Mutations in a nanobody against a Bacillota cupin

The target was a cupin from Bacillota: MKITKIDLTRELPQETDFIFSEKPVQGARLGKSGNNLYICSPRRYKLYTDASDTVSFLEGSGHFKWARGEKDFTAGDTFLVQECGEYEINGACTFIVLRD

The starting nanobody, numbered sequentially like the target, was: EVQLVESGGGVVQPGGSLRLSCAASGFTFSSSTLFWYRQAAGIERELIAYINSKGTSGNVDSVKGRFTISRDNSENTMYLQMNSLRAEDTGLYYCAREEILSNNPFGPRRSRIHWGQGTLVTVSS

The two are predicted to dock like this:
Amino acid sequence: MKITKIDLTRELPQETDFIFSEKPVQGARLGKSGNNLYICSPRRYKLYTDASDTVSFLEGSGHFKWARGEKDFTAGDTFLVQECGEYEINGACTFIVLRD
Amino acid sequence: EVQLVESGGGVVQPGGSLRLSCAASGFTFSSSTLFWYRQAAGIERELIAYINSKGTSGNVDSVKGRFTISRDNSENTMYLQMNSLRAEDTGLYYCAREEILSNNPFGPRRSRIHWGQGTLVTVSS
């Protein structure tokens, strides 16, 4: 698994573009827009990918955690997450997962 | 069968420019996420840039402002425009394609990566 900090060339979807679930998912407020996710997590959120996720943090700070390491993030950061399996995003934060 | 064929590599002076091409066949190009990687001698391949099916792209800090990834869906071709080339940009440049096998927003996302053969870029004075 690799997590690489990147710069995007395009604006992120707005919160209003997402349709949110009625119930919390993993304790988080989860919205969907096509394949994209909007997640407002109070503490910890698990994701899984064998492909690529682009994860862009809107608010908060914390760290990624996976089987082989940890990596810090803060609001404004964007990462490409590749070949992962399961990873955790730890910390109170709001982020978008792009899967287009 | 999926094929990815890189071209456009060559020898160039520092400060020069090259444009790499990745000609693709055997899959739906317009719906695929595509990557450029490079490999210098004695080290692992490193991500350079990516571009998804919607045109969202990103690059690593080491090439920021110098390299631009693009795609032409009508020609099934991805490009890497490399400007202000430096000696440390020397290496074998690969294109790669991510095939999405399943896309469950609440569960595992599965994919497979297809690689090209690479094209050599040499930056020397």

All structures and changes in binding described here were computed rather than measured.

With K54G/S57I/I113H in place, the binder was predicted to outperform the starting design, and this mutant became the current lead. I57 kept the backbone pairing with target T9 and traded its other hydrogen bonds for packing. G54 largely let go of target R10 and D100, while H113, unlike the isoleucine, hydrogen-bonded and packed with target E83. Any of the three could have mattered.

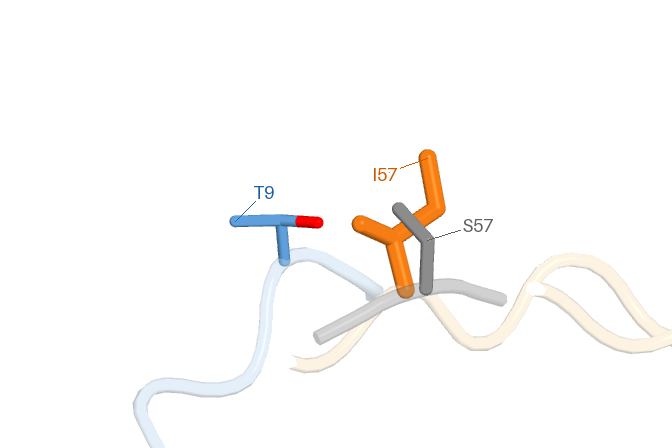
S57I beside target T9, with the old side chain gray, the new one orange and target residues blue. Only one of the repeated predictions is pictured each time, with dashes for its possible hydrogen bonds; the discussion ignores those that don't recur across predictions.

F35G/T56S made predicted binding far weaker than the current lead's. T56 had packed and hydrogen-bonded with target R10, whereas F35 had only grazed the target, though its ring may have supported the nanobody's fold. No reliable complex emerged to show new contacts.

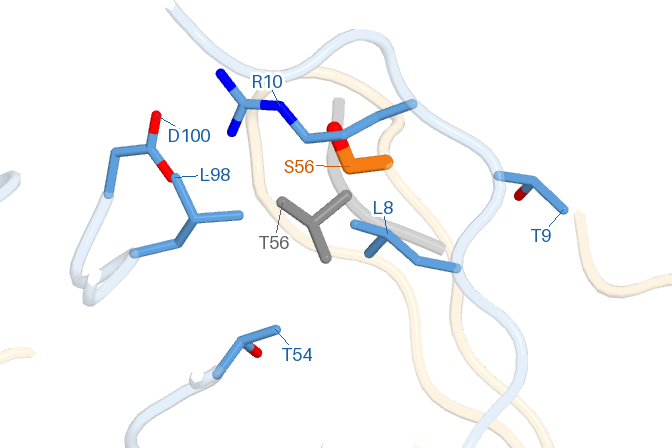
T56S laid onto the earlier pose, near target R10, T54 and L98.

G54P/G55P/S111K brought a steep predicted decline, and the mutant could not be placed with confidence. Consecutive prolines may have strained the CDR2 turn, or lysine may have disrupted S111's hydrogen bond to the target D50 backbone and its packing on target A51.

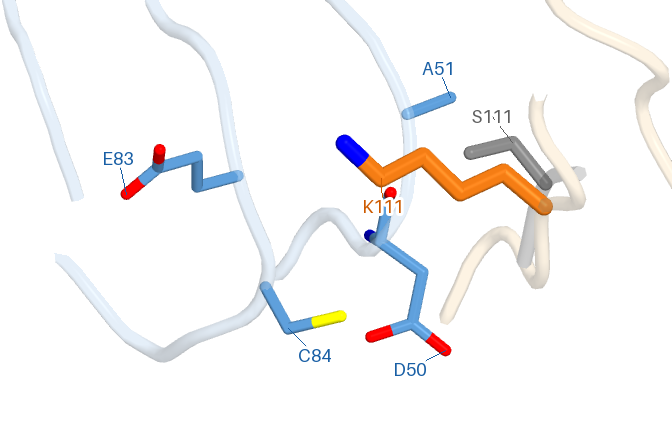
S111K near target D50, A51 and E83.

The G55K/P105V mutant was expected to bind more readily, and became the current lead. K55 lay against target R10, which glycine had scarcely reached. V105 kept the backbone hydrogen bond to target R99 and added packing on target K32 and L37. Either gain in buried surface might have helped.

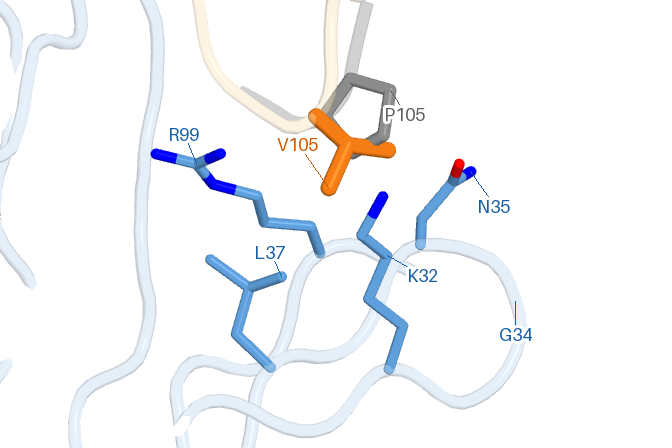
P105V among target K32, L37 and R99.

V105Y gave a poorer binder in the prediction. Tyrosine lost valine's packing on target K32 and L37 and the backbone bond to target R99, suggesting that this spot suited a compact side chain better than a large ring.

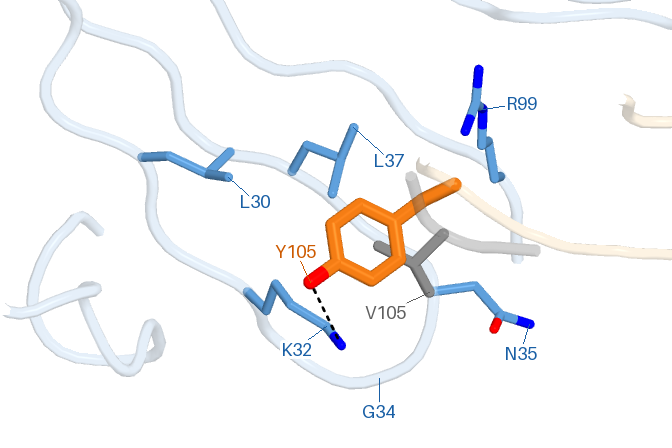
V105Y among target K32, L37 and R99.

E98D reduced the predicted affinity. Glutamate had packed on target A51 and S52 and hydrogen-bonded to that serine's backbone and hydroxyl. Aspartate, one methylene shorter, lost all of this and sat near the like charge of target E83, so reach apparently mattered.

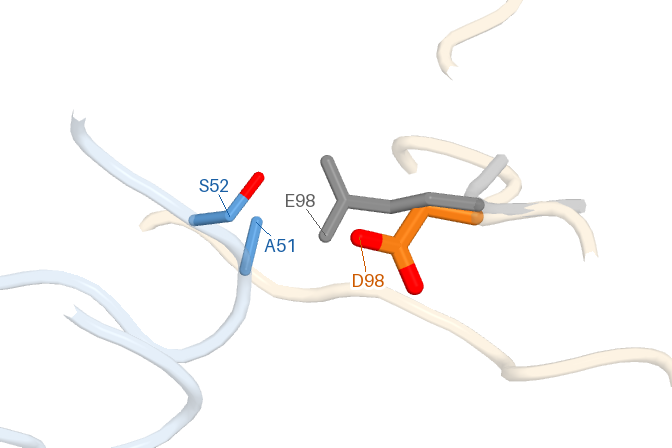
E98D beside target A51 and S52.

With T56E, the modelled binder underperformed the current lead. Threonine had hydrogen-bonded to target R10 and packed against target R10 and T54. Glutamate formed no salt bridge with the arginine and contacted target T9 instead, perhaps because it was too long for threonine's niche.

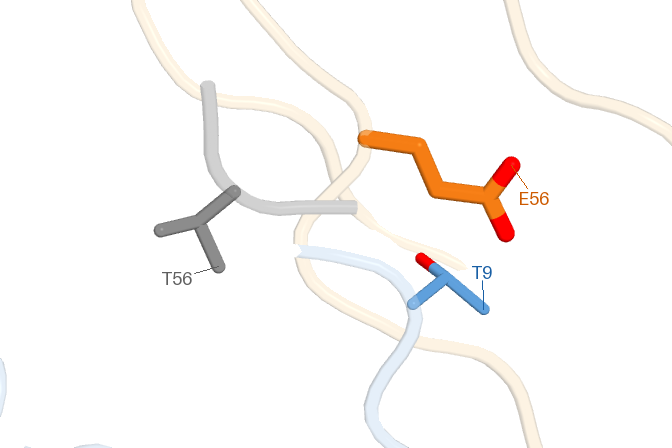
T56E beside target T9, with the old binder laid onto the new pose.

Computed binding was far weaker with G58N/G107E, and the complex was too uncertain to interpret. G58 had skimmed target I6 and D7, and G107 target Y48. Either site may have needed glycine's small size or backbone freedom.

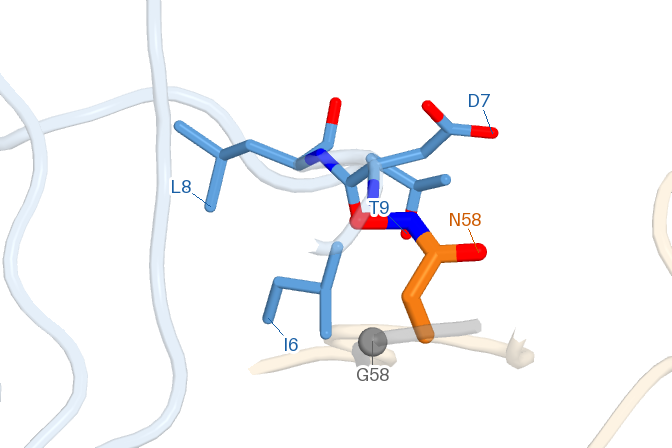
G58N alongside target I6, D7, L8 and T9.

The predicted outcome of K55D/I57Q/R109Y was a large decline. D55 still rested on target R10, and Q57 added hydrogen bonds to target T9. Y109 retained packing on target T49 and A51 but lost arginine's hydrogen bonds to the target backbone at D50, A51 and S52, and its salt bridge to target D53. That loss was a plausible cause, though it was not tested alone.

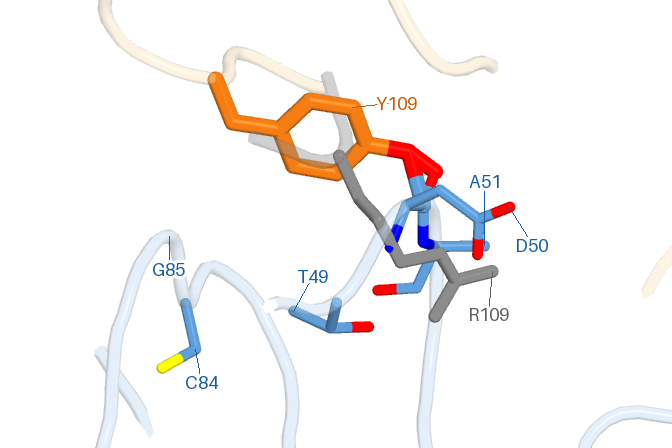
R109Y near target T49, D50 and A51, with the old binder laid onto the new pose.

The G54R/N59Y/N103A mutant was expected to associate far less readily than the current lead. R54 gained packing on target D100, and Y59 on target T9 while preserving the backbone pairing with target D7. However, A103 lost the hydrogen bond to target N35, and binder T56, I57 and R109 each gave up some packing.

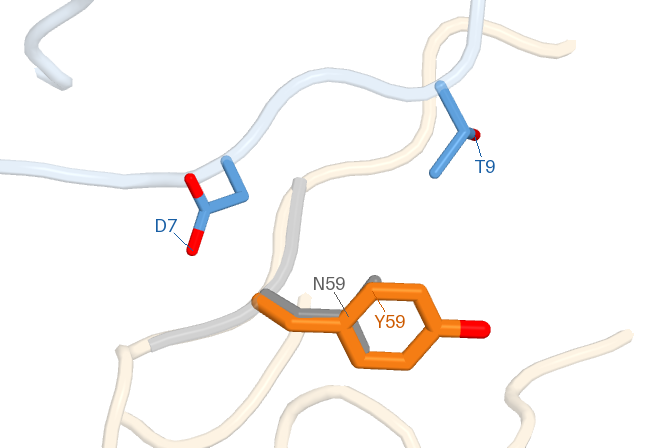
N59Y beside target D7 and T9.

F35Y/T56V/N103I was modelled as a much poorer binder. Y35 gained a hydrogen bond to target S52, but the nonpolar V56 and I103 could not keep those to target R10 and N35, respectively. These losses may have outweighed the gain.

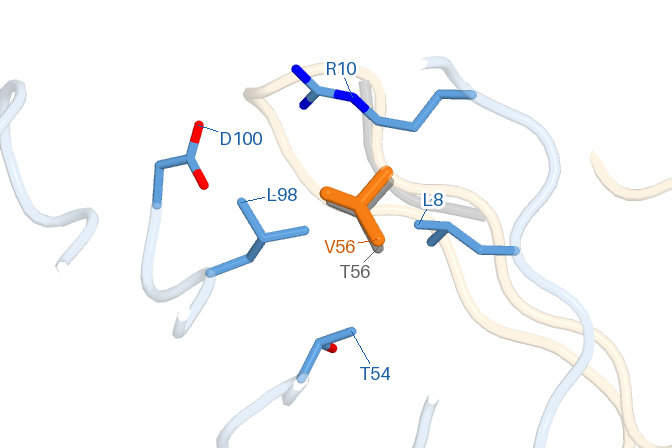
T56V among target R10, T54 and L98.

N52T raised the predicted affinity and was carried forward in the current lead. Asparagine had hydrogen-bonded to both the backbone and side chain of target D100, and threonine kept only the backbone bond. Binder K55 also stopped packing on target R10, so the contacts did not explain the improvement.

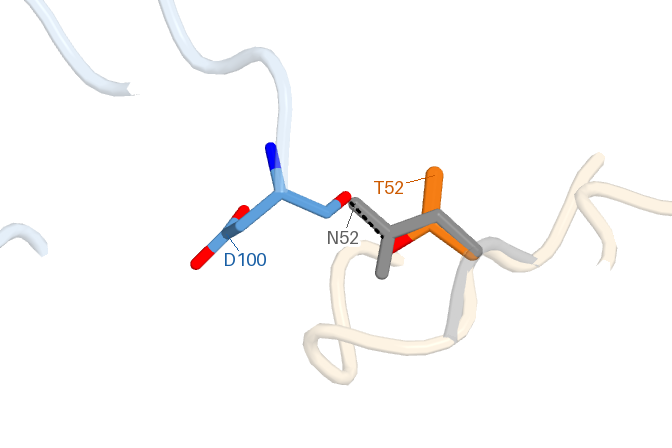
N52T beside target D100.

With E98Y/P108K, the binder was predicted to fall short of the current lead. Y98 packed more broadly, reaching target Q82 and E83 and bonding to the latter's backbone, but gave up the hydrogen bonds to target S52. K108 lost proline's packing against target Y48, and binder V105 lost its hold on target K32 and R99, hinting that CDR3 had shifted.

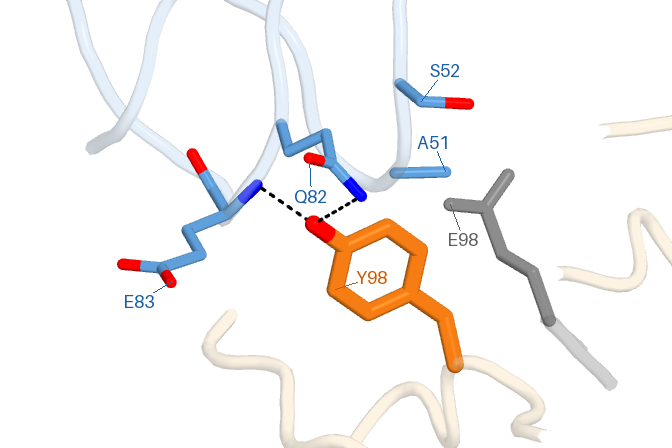
E98Y among target A51, S52, Q82 and E83.

Predicted binding was far weaker with F35T/T56K/E98Q, which yielded no trustworthy complex. The mutations removed a ring at the interface's edge, put a positive charge where T56 had met target R10, and neutralized the partner of target S52. Their effects could not be separated.

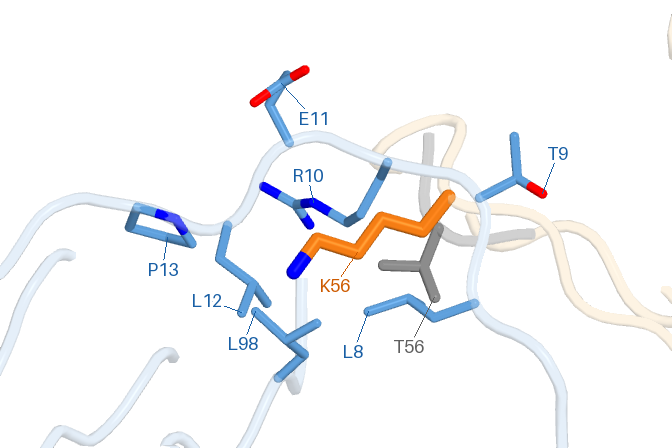
T56K laid onto the earlier pose, near target T9, R10 and E11.

F106T/S111T led to a decline in computed binding. T106 lacked phenylalanine's packing on target L30 and K32, and T111 only brushed target D50 and A51, where serine had hydrogen-bonded and packed. Threonine was possibly too small at one site and too branched at the other. Binder R109 and H113 also each lost a hydrogen bond.

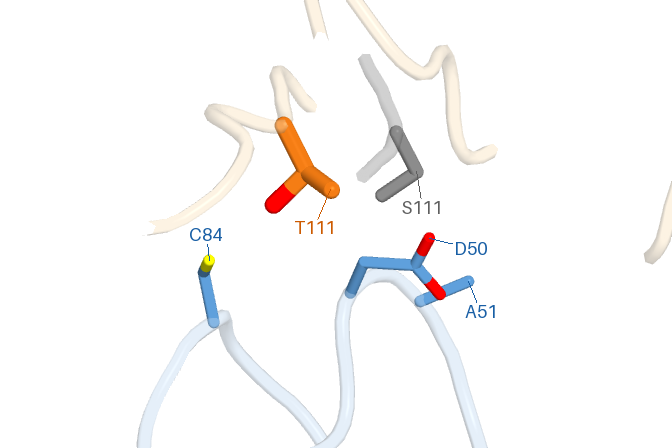
S111T near target D50, A51 and C84.

The G54K/G58A mutant was expected to bind far less readily than the current lead. K54 exchanged glycine's backbone hydrogen bond to target R10 for packing on target D100, and A58 pressed against target I6 and L8. Binder T56 lost its packing on target T54, so the added bulk may have unseated CDR2.

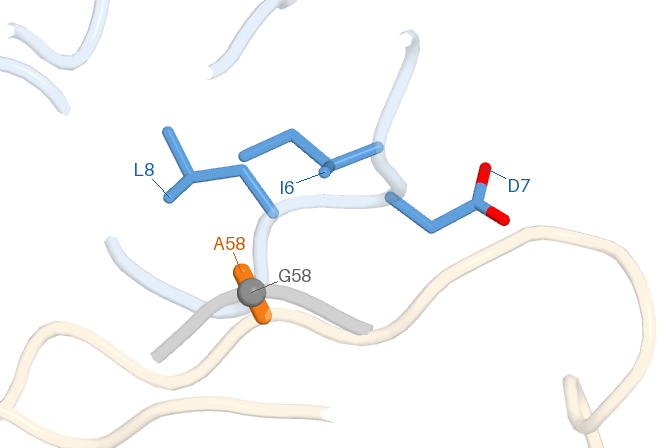
G58A against target I6, D7 and L8.

The best design overall carried N52T/K54G/G55K/S57I/P105V/I113H and was predicted to bind far better than the start, with a confidently modelled interface. Its sequence was: EVQLVESGGGVVQPGGSLRLSCAASGFTFSSSTLFWYRQAAGIERELIAYITSGKTIGNVDSVKGRFTISRDNSENTMYLQMNSLRAEDTGLYYCAREEILSNNVFGPRRSRHHWGQGTLVTVSS

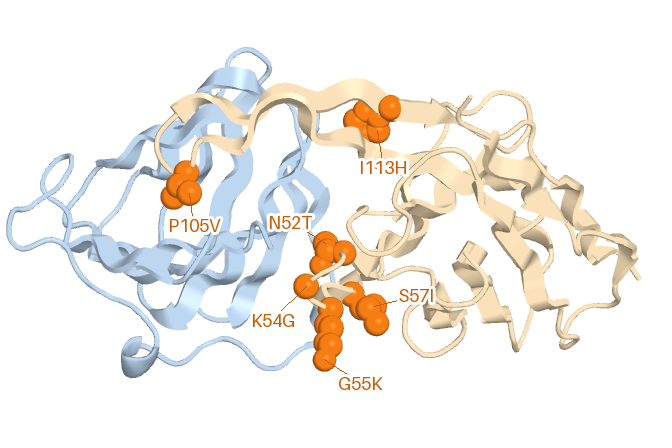
The final complex, with the target pale blue, the binder pale orange and side chains that differ from the start as orange spheres.

The predictions favored a binder that gripped the cupin with both CDR2 and CDR3. In CDR2, that meant backbone pairing of I57 and N59 with target T9 and D7, a compact hydroxyl-bearing T56 against target R10, and threonine over asparagine at 52, by target D100. Binder Y37, Y50 and K64, never varied, added hydrogen bonds, aromatic packing and a salt bridge. In CDR3, the preferred side chains were a glutamate at 98 long enough to reach target S52, and a compact nonpolar residue at 105 near target K32. Combined mutants also pointed, less firmly, to an aromatic F106 on target L30 and K32, P108 on target Y48, a long, basic R109 and small, polar S111 along target D50 to D53, and H113 facing target E83.

The predictions argued against shortening E98, a large ring at 105 and glutamate at 56. Every mutant that replaced binder F35, G54, G58, N103 or G107 also fared far worse, though always alongside other mutations. Extra packing generally did not pay when it came at the expense of existing hydrogen bonds.